# Editing a minibinder against a Nocardia DUF4254 protein

The target is a DUF4254 domain-containing protein from Nocardia.

Target sequence: MEQCVSHYPATRSGSLPDCYAVLAAFRADDSDRQVVHYVLRCARVLARLHRIRLVRAESDRVDERRTELVDAVDHWIRTHVPAPPRACAPDIRPGVAVDQLAAAYVHAESVLNAEHTRDELHHAWSRVGYLAAQWSDLVTAVVQGQPAPPRTV

Starting binder sequence: DLKKEADEVLKKVAGASQEEAKKILEKFIKEAAKKHPKFKKEEIGFKLLAHVFKNYPDNPEVIIAVIVYVINAFKISAEQLKEILKEYDKED

Predicted structure:
């Protein structure tokens, strides 16, 4: 276990980052050593792709790369996060949830940096809040599942 | 009043780590609930979140800290959060 470079902690983590870590990753640059978990690294890139989409509205390469990252997040979770005893399928795929949260965060960021009304900015941050709660619900479903039924006396 | 107490707390949150912000917010909520017994802790938390959206929209660090705290402390589902924010948005 002396390999601090070739065996990233993210590849050995069985847990998922919380919504705070995901939101922080959207703001992180490449030098931020707190962004280690694979899902967080994907989240950082997804946010960057959404920022590119703001200035290059038609970019098939950007959307293709986003799709690849969404699929990569789903695959990583399926292969590295142990299924709980009573697994619960979330309503939304984890990669899609991260991508939607990234889009909402980048949108709120862009509204903040432009001329805006109070209602526009409030609505944008409310959507970020909603999607952050969705991620928290998803993490619970994927990691903890459902409690055992009480019928086993 | 509660609004002025919230603004003082949010100044501290803006300069704090995630763990420090959690402790600051938890202490504020607990003490505010004692001072304002007609509000439950949960209600004070939601009022704080609405206050942050309305008055600190240009401070993502504060917004994120309060969003994350409210979600985790009160175990709120996405649907519950959406409905609660609609209710508090109608207050003005």
């Amino acid at each position: 276990m002396e390999q601090c470079v070739s065996h990233y902690p993210a590849t050995r983590s069985g847990s998922l980052p919380d919504c705070y870590a995901v939101l922080a990753a959207f703001r992180a640059d490449d030098s931020d050593r707190q962004v280690v978990h694979y899902v967080l690294r994907c989240a950082r890139v997804l946010a960057r792709l959404h920022r590119i989409r703001l200035v290059r509205a038609e970019s098939d390469r950007v959307d293709e790369r986003r799709t690849e990252l969404v699929d990569a997040v789903d695959h990583w979770i399926r292969t590295h996060v142990p299924a709980p005893p009573r697994a619960c399928a979330p309503d939304i795929r984890p990669g899609v949830a991260v991508d939607q949260l990234a889009a909402a965060y980048v949108h709120a960021e862009s509204v903040l940096n432009a001329e805006h009304t109070r209602d526009e900015l409030h609505h944008a941050w409310s959507r970020v809040g909603y999607l952050a709660a969705q991620w928290s619900d998803l993490v619970t479903a994927v990691v903890q599942g459902q409690p055992a039924p009480p019928r086993t006396v | 009043d509660l609004k002025k107490e919230a603004d003082e707390v949010l100044k501290k949150v803006a300069g704090a780590s995630q763990e420090e912000a959690k402790k600051i917010l938890e202490k504020f909520i607990k003490e505010a609930a004692k001072k304002h017994p007609k509000f439950k802790k949960e209600e004070i938390g939601f009022k704080l979140l609405a206050h942050v959206f309305k008055n600190y929209p240009d401070n993502p660090e504060v917004i994120i800290a309060v969003i994350v705290y409210v979600i985790n402390a009160f175990k709120i589902s996405a649907e519950q959060l959406k409905e609660i924010l609609k209710e508090y948005d109608k207050e003005d």

All structures and outcomes here are a model's predictions, plausible but never checked by measurement.

Candidate 1. The edit A65I, in the binder's fourth helix, outperforms the starting design in silico by a wide margin. Ala65 has no consistent contact with the target, whereas Ile65 packs against the target's Tyr20 and makes a backbone hydrogen bond with it. The larger hydrophobic side chain probably covers aromatic surface that a methyl group cannot reach. Nearby contacts rearrange too: the binder's Ile71 moves from the target's Ala133 to Tyr130, and the binder's Glu61 loses its salt bridge to Arg27. This design becomes the parent sequence, the base for further edits.

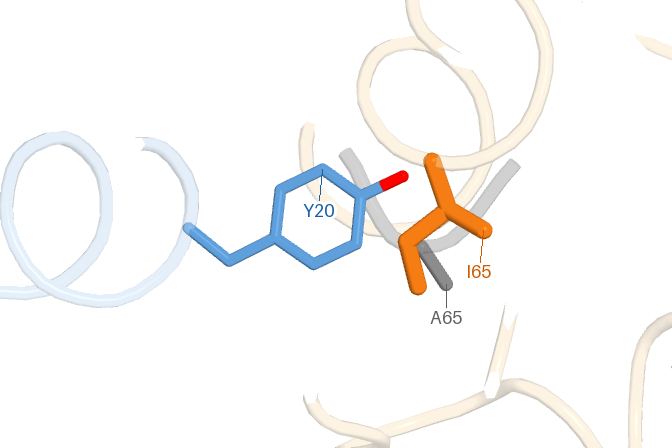
A65I beside the target's Tyr20, with the old side chain in gray, the new one in orange and the target in blue. The close-ups each come from a single predicted structure, whose polar contacts are dashed; the text follows the consensus of the predictions, so the two can differ.

Candidate 2. One turn along the same helix, V68S ranks higher than the parent sequence. Val68 rests against the target's Tyr20, and Ser68 keeps that contact while adding a hydrogen bond to the tyrosine's backbone. The binder also shifts its pose, bringing its Phe53 onto the target's Ser126 and its Pro57 onto Leu121 and Trp125, while its Gln18 lets go of Asp18 and Ser136. The benefit could come from the hydroxyl, or from a smaller side chain letting the binder settle differently. Ser68 is carried forward.

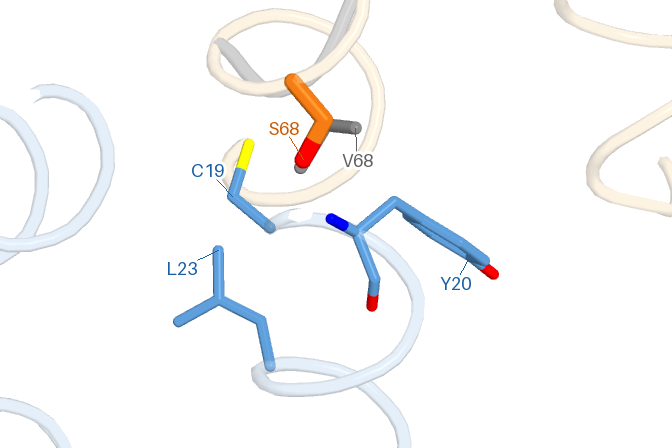
V68S with the target's Cys19, Tyr20 and Leu23, the old binder superimposed on the new pose.

Candidate 3. D58V, in the loop before the fourth helix, leaves the ranking about where it was. Aspartate and valine both only graze the target's Leu112, so the added hydrophobicity seems to find little to bury. Small gains and losses elsewhere may cancel out, and the parent sequence keeps Asp58.

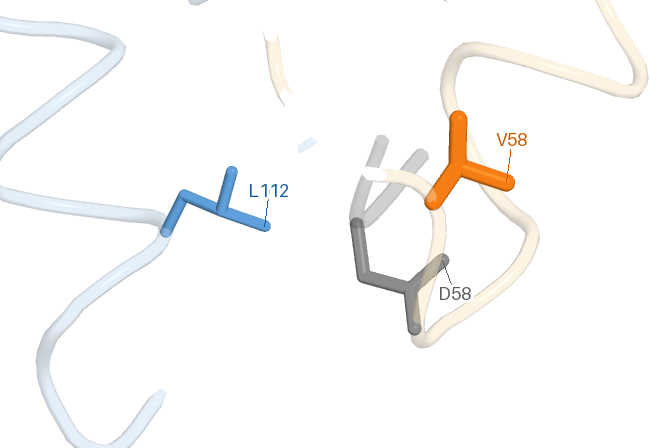
D58V next to the target's Leu112.

Candidate 4. Together, K54Y in the third helix and L85S in the fifth are predicted to destabilize the complex. Tyr54 lies against the target's Arg118, which Lys54 only brushes, but Ser85 gives up most of the contact Leu85 has with the target's Ser126. The binder's Asn72 also loses its hydrogen bond to the target's Asp18. Losing the leucine's packing is a plausible cause, though neither edit is tested alone. Both are dropped.

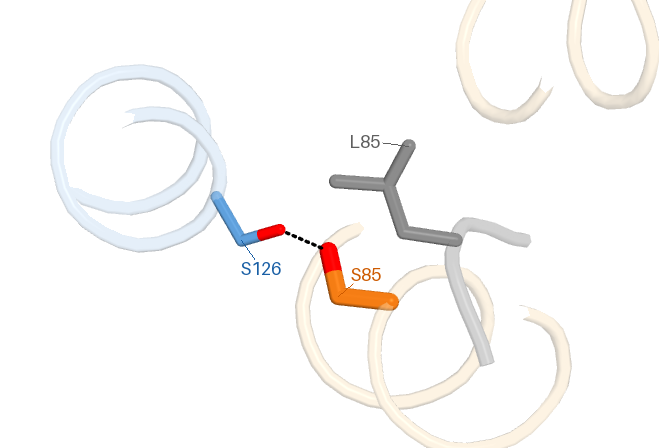
L85S next to the target's Ser126.

Candidate 5. With Q18P, in the binder's second helix, predicted binding is essentially unchanged. Glutamine and proline both sit against the target's Tyr20, which suggests that this contact does not depend on the glutamine's amide. Gln18 stays.

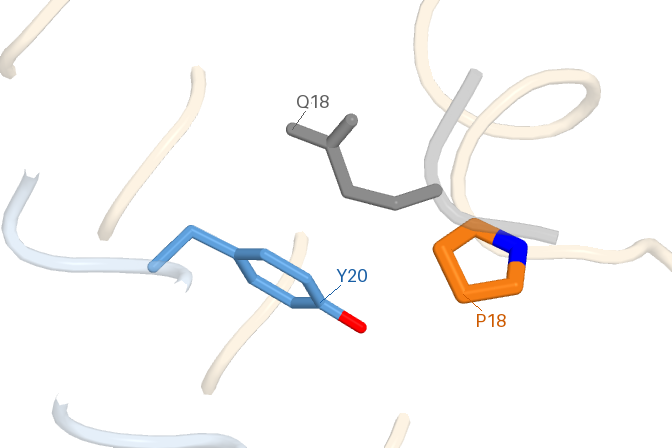
Q18P beside the target's Tyr20.

Candidate 6. K54V, near the end of the third helix, ranks level with the parent sequence. Lys54 skims the target's Arg118, and Val54 skims both Arg118 and His122. Removing a positive charge near an arginine might be expected to help, but these contacts appear too light to matter. The lysine is retained.

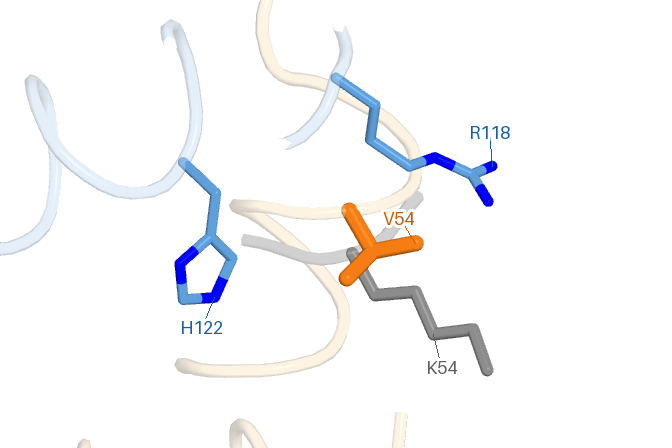
K54V with the target's Arg118 and His122.

Candidate 7. In the fifth helix, K82Y performs much like the parent sequence in silico. Lys82 packs on the target's Tyr130, while Tyr82 hardly reaches it, so the two rings do not pair up in any useful way. The binder's Asp89 also ends up near the target's like-charged Asp119. Neither change shows in the ranking, and the edit is set aside.

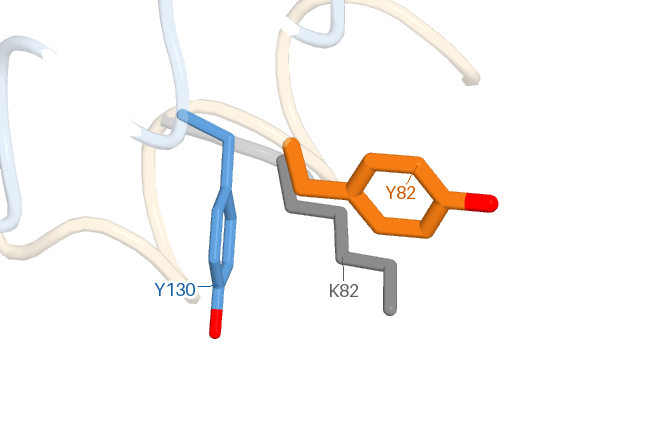
K82Y near the target's Tyr130.

Candidate 8. Predicted binding is weaker with L81P, also in the fifth helix. Leu81 packs over the target's Gly129, whereas Pro81 has no lasting contact. The binder's Lys82 also comes off the target's Tyr130, and its Ile65 comes off Tyr20. Proline lacks the backbone amide hydrogen that a helix relies on, so it probably disturbs the helix as well as leaving the glycine uncovered. The parent sequence stands.

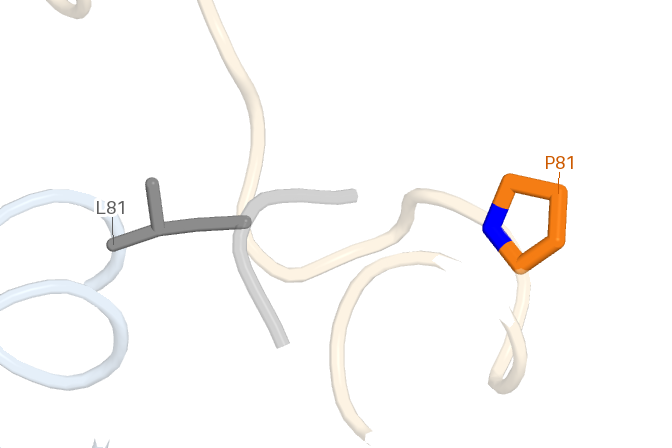
L81P, with the old binder superimposed on the new pose and no target residue close enough to draw.

Candidate 9. Pairing Y56G, in the loop after the third helix, with L81F gives a design that ranks better. Where Leu81 packs only on the target's Gly129, Phe81 extends across Gly129, Tyr130 and Ala133. Glycine and alanine leave a shallow patch on a helix, which should suit a broad ring. Tyr56 has no stable contact and Gly56 only grazes the target's Arg118, but their neighbors engage: the binder's Asp58 forms a salt bridge with Arg118 and packs on Leu112, and its Phe53 makes a backbone hydrogen bond with Arg118. Glycine's flexibility may permit this. The binder's Pro57 loses contacts and Ser68 loses its hydrogen bond, so that bond appears dispensable. The credit cannot be divided between the edits, and both enter the parent sequence.

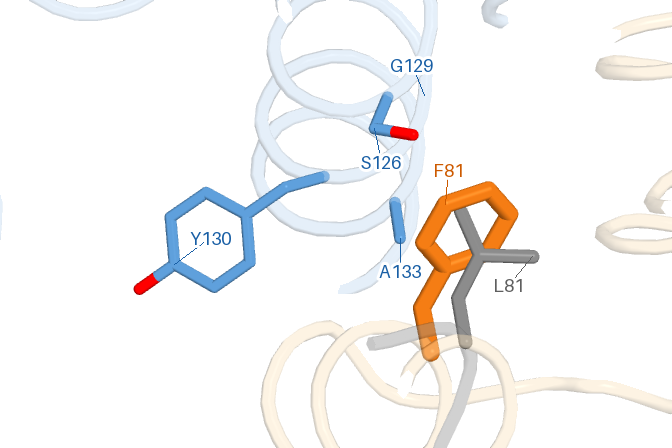
L81F with the target's Ser126, Gly129, Tyr130 and Ala133.

Candidate 10. Adding a hydroxyl to the new ring with F81Y makes no clear difference to the ranking. Tyr81 still covers the target's Gly129 and Tyr130, and it gains a hydrogen bond to the backbone of Ser126, but it lacks the phenylalanine's packing on Ala133. The exchange looks about even, and Phe81 remains.

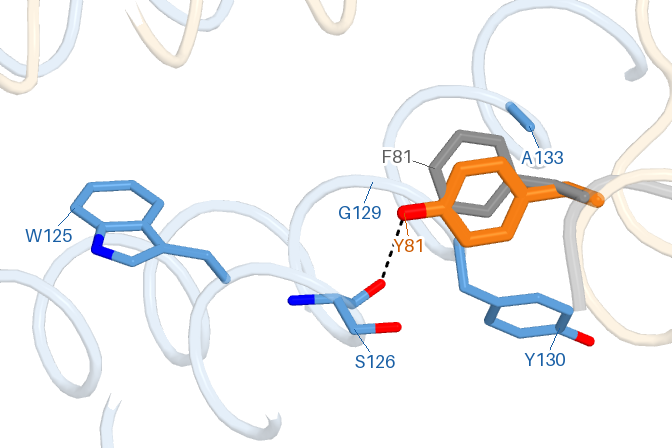
F81Y among the target's Trp125, Ser126, Gly129, Tyr130 and Ala133.

Candidate 11. P60A, at the start of the fourth helix, is predicted neither to stabilize nor to destabilize the complex. Pro60 packs on the target's Leu112 and Trp125, while the smaller Ala60 holds only Trp125. Neighbors may compensate, since the binder's Ile64 now meets Trp125 and its Glu61 gains a hydrogen bond to Tyr20 and a salt bridge to Arg27. The parent sequence keeps its proline.

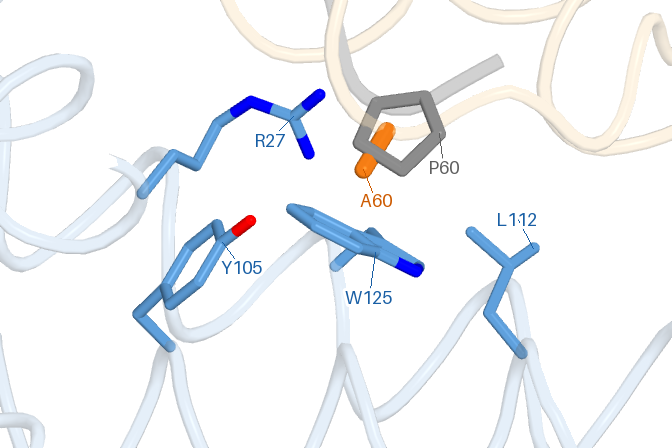
P60A with the target's Arg27, Tyr105, Leu112 and Trp125.

Candidate 12. Combining P60A with E87K, in the fifth helix, also ranks about the same as the parent sequence. Ala60 again keeps the target's Trp125 and gives up Leu112, and this time the binder's Ile64 slips off Ala24. Neither Glu87 nor Lys87 engages the target, which likely explains why the charge reversal goes unnoticed. Neither edit is kept.

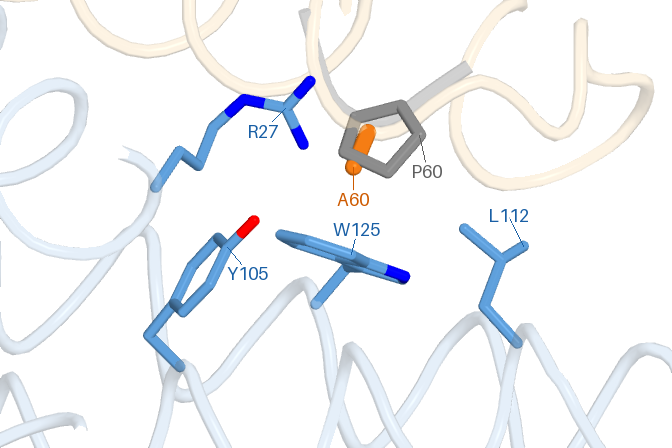
P60A, from the paired edits, with the target's Arg27, Tyr105, Leu112 and Trp125.

Candidate 13. Predicted binding holds steady with K22R, in the second helix. One positive side chain replaces another, and neither makes regular contact with the target. Lys22 stays in place.

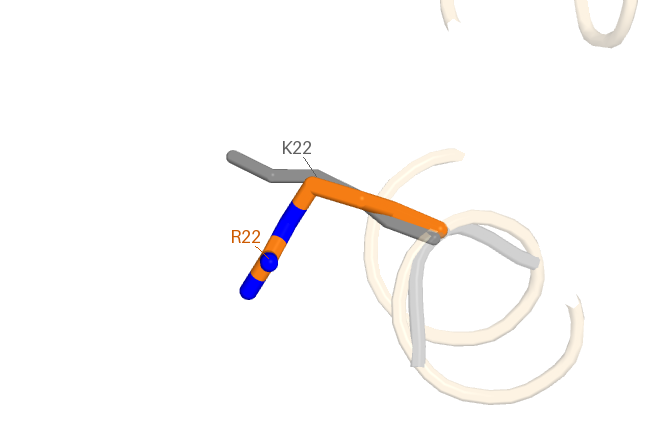
K22R, with no target residue near enough to draw.

Candidate 14. Q18L, in the same helix, ranks neither higher nor lower. Leu18 leans on the target's Tyr20 as glutamine and proline do, so the position seems tolerant of quite different side chains. The binder's Asn72 loses its hydrogen bond to the target's Asp18 at no evident cost. The edit is not adopted.

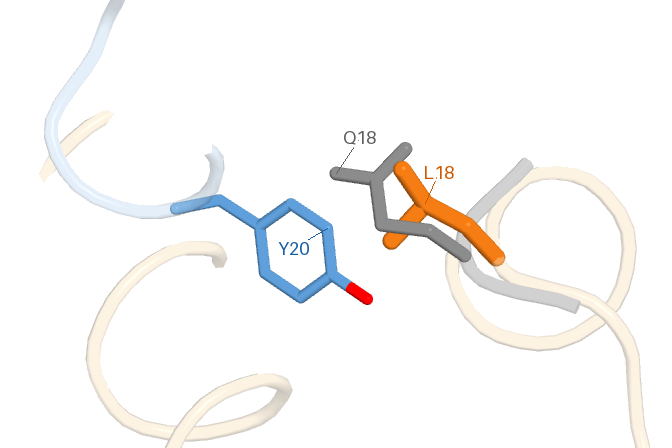
Q18L beside the target's Tyr20.

Candidate 15. I76L, in the loop between the fourth and fifth helices, matches the parent sequence in silico. Both isomers make only glancing contact with the target's Ala133 and Asp137, so moving the branch point probably changes little. Ile76 is kept.

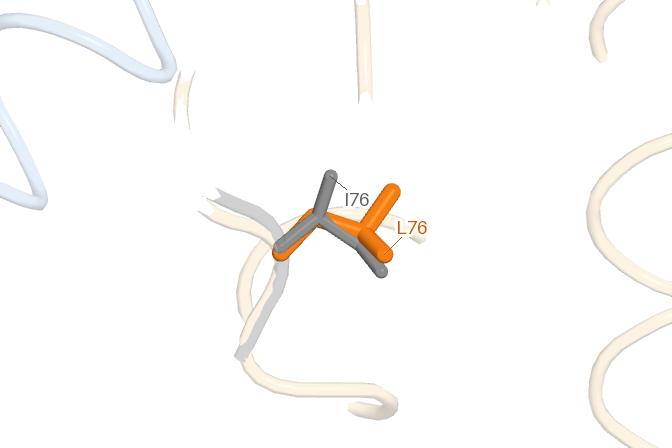
I76L, with no target residue close enough to show.

The best design overall is candidate 9, which carries Y56G, A65I, V68S and L81F. It ranks far better than the starting design, and its interface is predicted with confidence.

Final binder sequence: DLKKEADEVLKKVAGASQEEAKKILEKFIKEAAKKHPKFKKEEIGFKLLAHVFKNGPDNPEVIIIVISYVINAFKISAEQFKEILKEYDKED

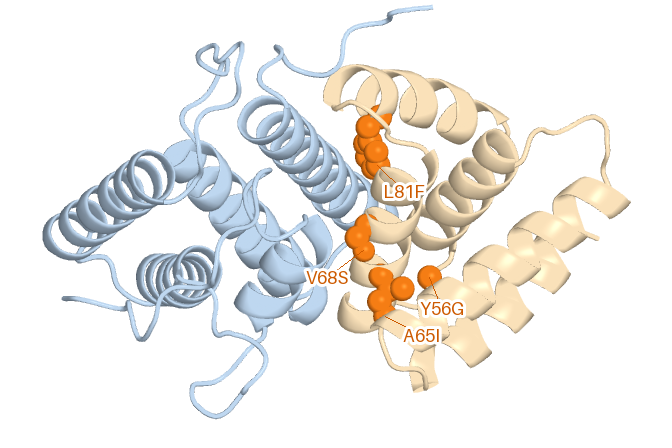
The whole final complex, with the target in pale blue, the binder in pale orange and the side chains that differ from the start as orange spheres.

For this target, the predictions favor hydrophobic coverage of two helical surfaces. Around the target's Tyr20, the binder's Ile64 and Ile65 supply branched nonpolar side chains, with Ile65 giving the largest predicted gain, and a small serine at binder position 68 is preferred to valine. Along the target's stretch from His122 to Ala133, the binder's Phe53, Pro60 and Ile63 pack on Trp125, Ile67 covers Gly129, Ile71 and Ala78 meet Ala133, and Leu85 rests on Ser126. Most of these are never varied, so their roles are inferred from contacts. At binder position 81, phenylalanine and tyrosine serve about equally well over the target's Gly129 and Tyr130.

At the edge, the favored design pairs a glycine at binder position 56 with a salt bridge from Asp58 to the target's Arg118, though that loop change is only tested alongside L81F. The predictions argue against proline at binder position 81 and, less certainly, against shrinking Leu85. They show little return from the substitutions tried at binder positions 18, 22, 60, 76, 82 and 87, and an extra hydrogen bond or salt bridge does not by itself guarantee stronger predicted binding.